# Side-chain changes in a nanobody designed against 5-hydroxyisourate hydrolase

The target was 5-hydroxyisourate hydrolase from Actinomycetota.

Target sequence: MSKLSTHILNTSNGLPAAGVKVTYRANGVIVASALTNSDGRVENLLNGAALTTGKHTLTFEVSGYFAAQEQESFFSDINVDFLVNDLNRNYHVPLLLSPFSFTTYRGS

Starting nanobody, numbered sequentially along the chain: QLQLVESGGGLVQAGGSMRLSCAASGTLSNYFIGWHRQAPGKQRELVAKIIFDTIDYDDSVKGRFTISRDNTKNTVYLQMNSLKVEDTAVYYCAAIDLDDISKRYWGQGTQVTVSS

Modelled complex:
Amino acid sequence: MSKLSTHILNTSNGLPAAGVKVTYRANGVIVASALTNSDGRVENLLNGAALTTGKHTLTFEVSGYFAAQEQESFFSDINVDFLVNDLNRNYHVPLLLSPFSFTTYRGS
Amino acid sequence: QLQLVESGGGLVQAGGSMRLSCAASGTLSNYFIGWHRQAPGKQRELVAKIIFDTIDYDDSVKGRFTISRDNTKNTVYLQMNSLKVEDTAVYYCAAIDLDDISKRYWGQGTQVTVSS
Repeated sequence: MSKLSTHILNTSNGLPAAGVKVTYRANGVIVASALTNSDGRVENLLNGAALTTGKHTLTFEVSGYFAAQEQESFFSDINVDFLVNDLNRNYHVPLLLSPFSFTTYRGS
Repeated sequence: QLQLVESGGGLVQAGGSMRLSCAASGTLSNYFIGWHRQAPGKQRELVAKIIFDTIDYDDSVKGRFTISRDNTKNTVYLQMNSLKVEDTAVYYCAAIDLDDISKRYWGQGTQVTVSS
């Protein structure tokens, strides 16, 4: 059964970003929302749904995280759109996060 | 489990140079690699990092410290030049798996003491 996972690493301090709300949409429809755990992870955002082809979106609500750190940041929400063409694999979409920049990529 | 062992610390005069090494028990490809330091009574701080092919430094060491790695030896280095008394700290190398950040590894630390 396929998984869709993410993690968030705070690259300014090298620590996981816990408690960040992540919302997953498939073709515009909300499938799940979850908070990153103490390891900065959400293990599976499919929430029992089958993986479909098309446009998928993760929304990372990062402003509250930075506010709790008493840090100024540039971002409110970060949206990452990606395509799913292979239904027979897991997808991992990490976020490397700092107050004024981010990096994302397809992980393994 | 990835194991990290720092070496190369010791006593050095202000203005001097020192190279720290961090030997890893396996490949360091696809890791967030960092050098942290902790001075007495201070919080641990990240001073140099490698993420993919990007290298960056804390402002306090920029221009004086250089992080590098040798993938054939699974070793990370911190070249520290123009050392100041405020650089005195225990230095730790760290590696975080970029595909699973619950896999975080730290060395035991190596003491660097800069005398005036």

All structures and binding outcomes described here were computed, and none was measured in an assay.

## CDR3 and CDR2 at the target's strands

Step 1 introduced I101->L in the binder's CDR3, where isoleucine had touched target H7, L9, P16, D39 and G40. The result was a large predicted gain, and the variant became the running best. The binder shifted, placing L101 against target strand residues H7 and L96, while its framework H36 gained a hydrogen bond to the target T11 backbone. Leucine branches farther from the backbone than isoleucine, a shape that probably suited these strands better.

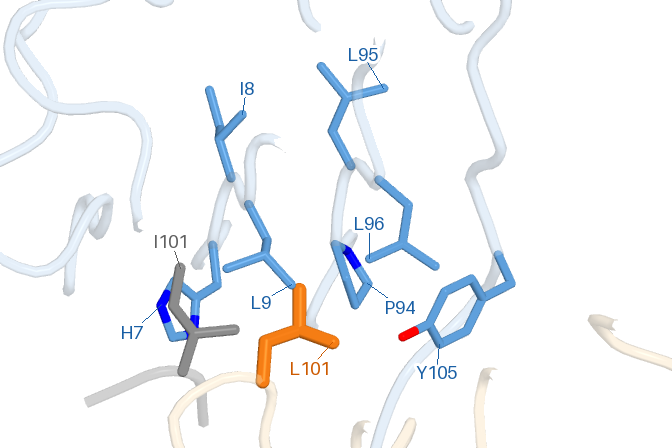
I101->L near target H7, L9 and L96, with the old side chain gray, the new one orange and target residues blue. Throughout, dashed lines are the polar contacts of just the one model drawn; the text counts only contacts that most of the models share.

Step 2 made F52->L in CDR2, where phenylalanine lay against target Y105. The variant ranked worse and was set aside. Leucine still reached that tyrosine, but may have matched its flat ring less well than another aromatic side chain did.

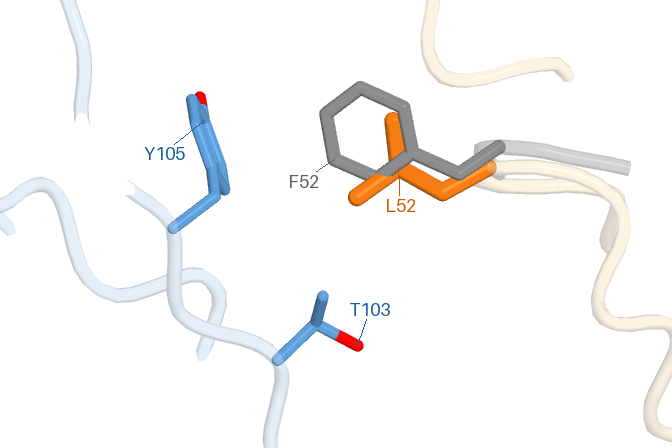
F52->L beside target T103 and Y105.

Step 3 combined I51->V + I96->V + R104->W. Binder I51 had contacted target L96 and T103, binder I96 and R104 both met target L9, and R104 also hydrogen-bonded to the target G14 backbone. Predicted binding was improved, and all three mutations were carried forward. V51 retained target T103, V96 retained target L9, and W104 spread across target L9, T11 and G14. Binder W106 also reached target N13. The broad indole plausibly covered this patch better, although the step did not isolate it.

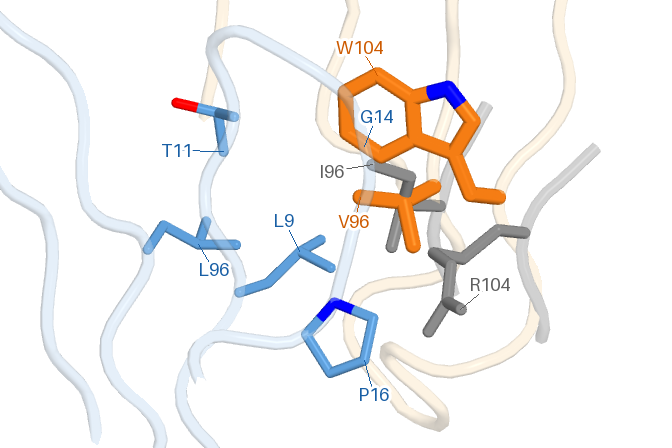
R104->W and I96->V with target L9, T11, G14 and L96.

In step 4, the mutations were Y57->Q + L98->V + L101->S. Binder Y57 had grazed target F100, L98 had met target Y105 through packing and a backbone hydrogen bond, and L101 had sat among target H7, L9 and L96. A large predicted loss followed, and the set was discarded. The variant could not be placed reliably on the target. Exchanging a central hydrophobic group for small, polar serine was one plausible cause.

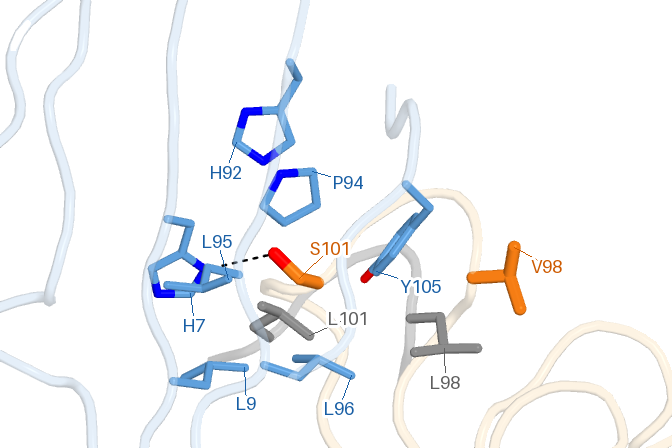
L101->S and L98->V with target H7, L9, L96 and Y105.

Step 5 tested Y57->W + V96->I + D99->Y. Binder Y57 had brushed target F100, V96 had touched target L9, and D99 had hydrogen-bonded to target S108. The combination was predicted to be highly damaging and was dropped. W57 found no stable partner, I96 stayed on target L9, and Y99 lay against target G107 without the former bond. Losing that bond, along with framework contacts to target T11, S12 and F100, may have contributed.

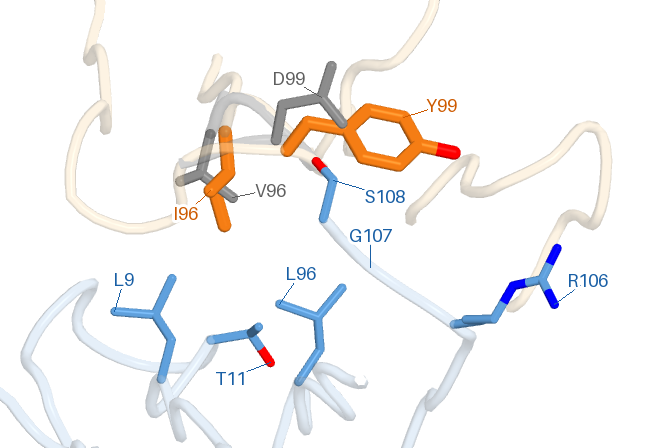
V96->I and D99->Y near target L9, G107 and S108.

## The interface margins and the patch around target L9

Step 6 changed a CDR1 residue with no persistent target contact, through I33->L. Predicted binding was essentially unchanged, and the running best kept isoleucine. Leucine likewise found no partner, which probably explained the tolerance, although binder L46 lost contact with target T11.

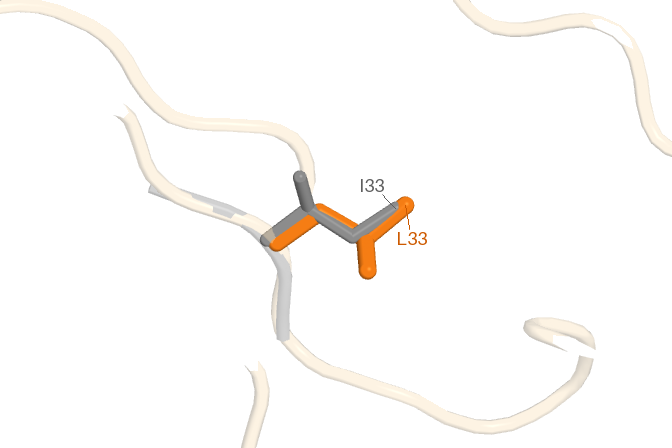
I33->L, with no target residue close enough to be drawn.

Step 7 introduced D56->L + D100->N + L101->Q. Binder D56 had skimmed target F100 and S101, D100 had formed a salt bridge with target R41, and L101 had rested on target H7, L9 and L96. The variant ranked far worse and was not kept. Neither L56 nor N100 held a contact, whereas Q101 hydrogen-bonded to target H7 and H92 and touched target L9 and P94. The new polar bonds apparently could not offset losses that included the leucine packing and the charge pair.

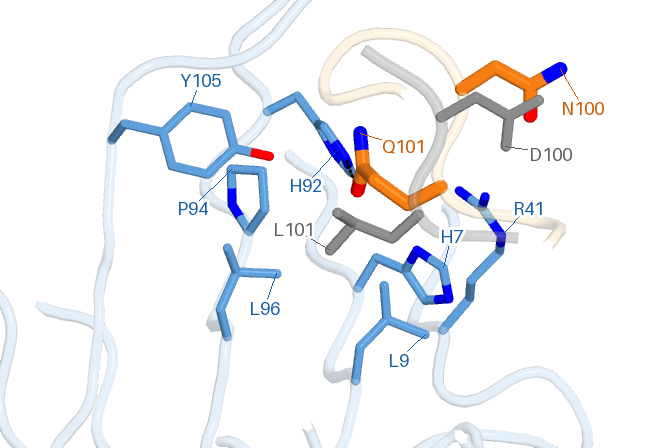
L101->Q and D100->N among target H7, L9, R41 and H92.

Step 8 comprised V51->Q + Y57->M + L101->Q. The valine had contacted target T103, the tyrosine had only just reached target F100, and the leucine had occupied its patch on the strands. Predicted binding was sharply reduced, leaving the running best in place. No dependable binding arrangement emerged, perhaps because two nonpolar contact residues had become amides, which are costly to remove from water.

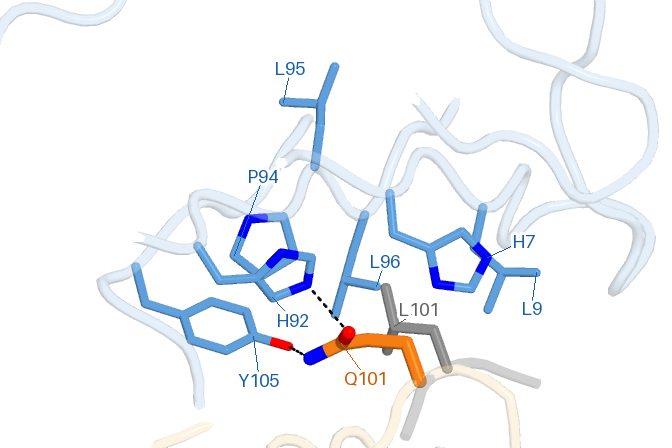
L101->Q with target H7, L9, H92 and L96.

Step 9 made W104->M alone, replacing the ring that covered target L9, T11 and G14. This was predicted to be harmful, so tryptophan stayed. Methionine touched only target G14, and binder W106 lost target N13. A narrow, flexible chain seemed unable to replace the indole's broad surface, despite also being hydrophobic.

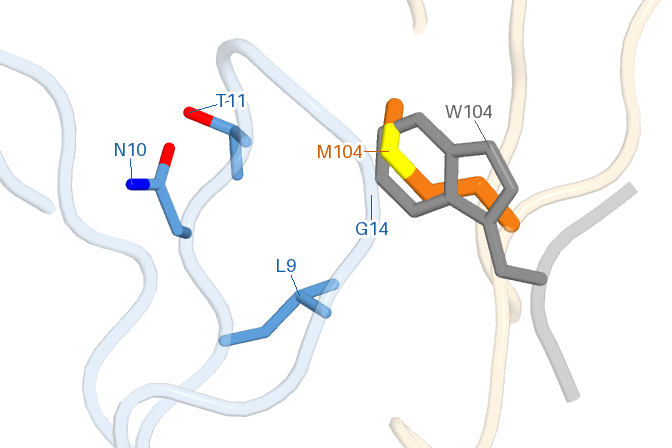
W104->M beside target L9, T11 and G14.

Step 10 combined Y57->M + V96->W + D100->Y, at residues that had respectively grazed target F100, touched target L9 and paired with target R41. The predicted loss was large, and none was retained. M57 had no lasting contact, W96 added packing and a backbone hydrogen bond at target G14, and Y100 met target H7 and R41 and hydrogen-bonded to target D39. However, the binder moved, and its H36 left target T11 and S12. The bulkier rings may have gained their contacts by displacing the rest of the interface.

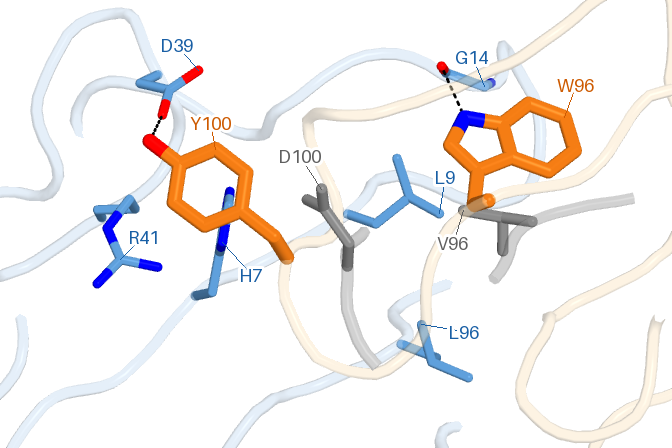
V96->W and D100->Y near target L9, G14, D39 and R41.

## The CDR loops along target T103 and Y105

Step 11 tested I33->L + F52->L + W104->R. Binder I33 had lacked a stable partner, F52 had lain against target T103 and Y105, and W104 had spanned target L9, T11 and G14. The variant ranked worse and was set aside. L33 remained unengaged, L52 kept only target Y105, and R104 touched target L9 and bonded to the G14 backbone but missed T11. Reduced aromatic coverage was a likely reason, though its cost could not be divided between the sites.

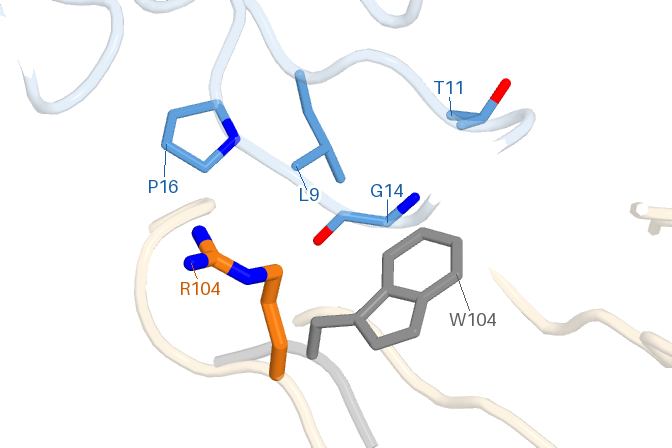
W104->R with target L9, T11, G14 and P16.

Step 12 tested Y31->H + K49->W + F52->L. Binder Y31 had made no consistent contact, K49 had hydrogen-bonded to target S101, and F52 had touched target T103 and Y105. Together they were predicted to be advantageous, and the variant became the running best. H31 had no regular partner, W49 only brushed target S101, and L52 contacted target Y105. These contacts did not explain the gain. Since F52->L alone had ranked worse in step 2, the benefit may have come from the other mutations or the changed background.

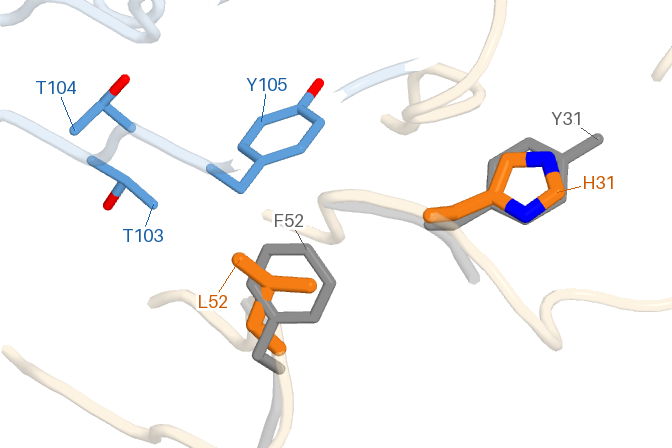
F52->L and Y31->H with target T103, T104 and Y105.

## CDR3 and its flanking contacts

Step 13 introduced V51->Y + D100->F + L101->D. Binder V51 had rested on target T103, D100 by now touched target R41 only lightly, and L101 still met target H7, L9 and L96. Predicted binding was greatly reduced, and the mutations were discarded. The binder's placement became uncertain. A carboxylate between target leucines would probably have been unfavorable, although the two added rings could also have interfered.

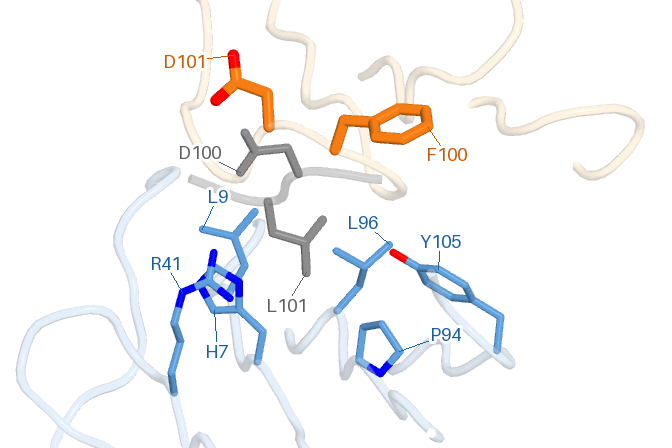
L101->D and D100->F, overlaid on the earlier design's pose, near target H7, L9, R41 and L96.

Step 14 restored three starting residues through W49->K + L101->I + W104->R. Binder W49 had skimmed target S101, while L101 and W104 shared target L9 and covered its surroundings. The variant ranked far worse and was dropped. The binder shifted back toward its starting contacts: K49 bonded to the target T11 backbone, I101 exchanged target L96 for P16, D39 and G40, and R104 formed a salt bridge with target D39. Read alongside step 1, this suggested that the shape of binder residue 101 helped set the whole pose.

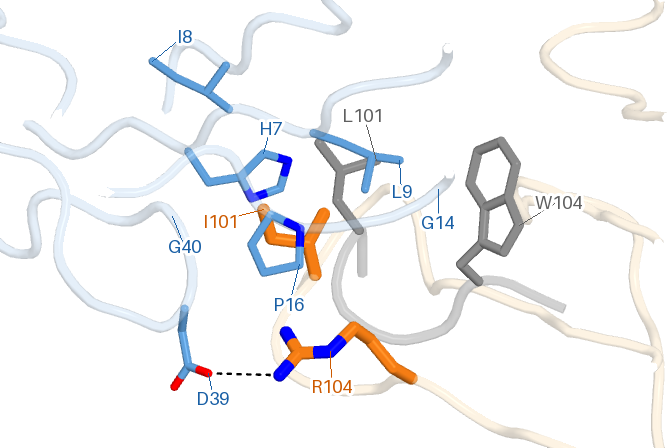
L101->I and W104->R among target H7, L9, P16 and D39.

Step 15 isolated W104->R, again replacing the indole over target L9, T11 and G14. It produced a predicted loss, smaller than that of step 14, and was not adopted. Arginine kept target L9 and bonded to the G14 backbone, but binder H36 lost target S12 and binder W106 lost target N13. Together with the methionine result, this implied that tryptophan both covered its own patch and supported neighboring framework contacts.

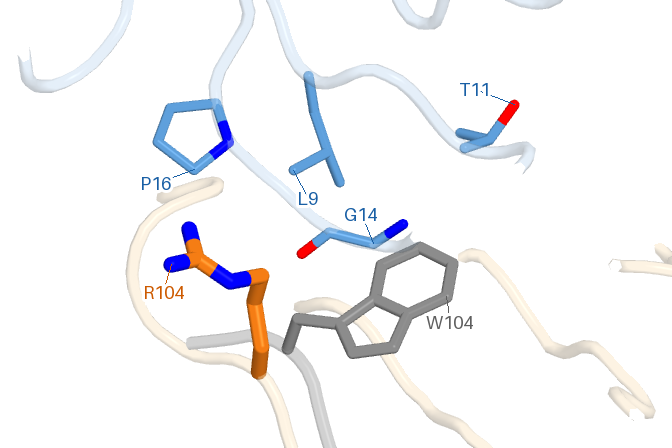
W104->R beside target L9, T11, G14 and P16.

In step 16, the mutations were F32->P + W49->G + L98->Y. Binder F32 had bridged target T11 and L96, W49 had grazed target S101, and L98 had engaged target Y105. The set was predicted to be very harmful and was not kept. P32 retained only target L96, and G49 had no stable contact. Y98 preserved the interactions with target Y105, reached target G107 and bonded to the target R106 backbone. Yet the binder shifted, and its H36 and W104 both lost target T11, possibly because proline and glycine altered backbone geometry.

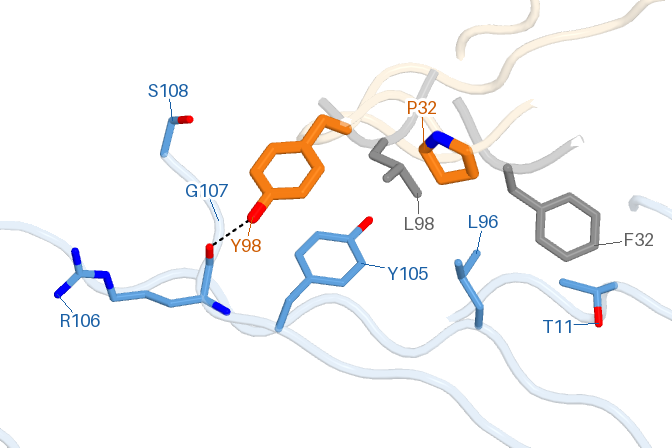
L98->Y and F32->P with target T11, L96, Y105, R106 and G107.

Step 17 combined F32->V + D100->N + S102->A. Binder F32 had contacted target T11 and L96, D100 had lightly touched target R41, and S102 had skimmed target H7 and R41. A large predicted loss left the running best unchanged. The complex could not be modelled with confidence. Because the other two contacts had been marginal, removal of the phenyl ring was a reasonable suspect, although the lost charge could also have mattered.

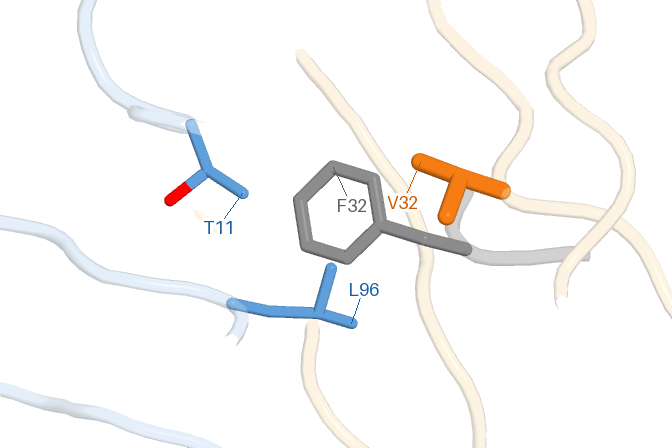
F32->V near target T11 and L96.

## The interface as a whole

The best design overall came from step 12 and ranked far better than the start, with a confidently predicted interface. It carried Y31->H + K49->W + I51->V + F52->L + I96->V + I101->L + R104->W.

Final nanobody: QLQLVESGGGLVQAGGSMRLSCAASGTLSNHFIGWHRQAPGKQRELVAWIVLDTIDYDDSVKGRFTISRDNTKNTVYLQMNSLKVEDTAVYYCAAVDLDDLSKWYWGQGTQVTVSS

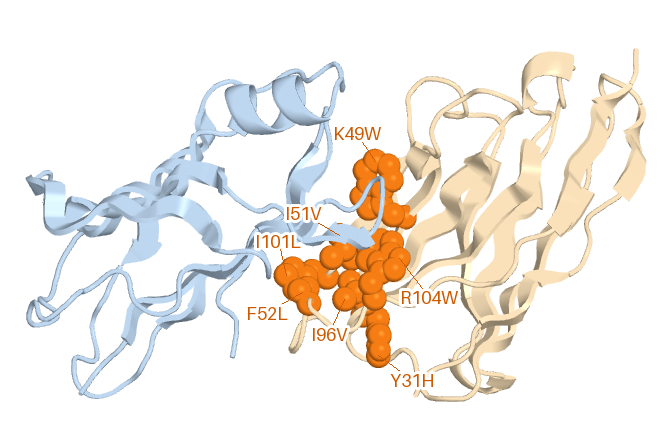
The final complex, with the target pale blue, the binder pale orange and side chains that differ from the start as orange spheres.

The predictions favored closely fitted hydrophobic coverage of the target's strands. The clearest preferences, each supported by single mutations, were leucine at binder position 101, against target H7, L9 and L96, and tryptophan at binder position 104, across target L9, T11 and G14. At binder position 52, phenylalanine was preferred beside target Y105 in the only isolated comparison, even though the best design carried leucine.

Evidence from combined mutations, which was less direct, favored keeping the binder's aromatic F32, compact V51 and V96, L98 against target Y105, and aspartates at 99 and 100 near target S108 and R41. Framework contacts from H36 and W106 to the target's T11 to N13 loop accompanied the better designs. The predictions argued against isoleucine at binder position 101 and methionine or arginine at 104. They also disfavored combinations that put polar or charged groups at 101, or that added bulky CDR3 rings while giving up the framework's hold on that loop.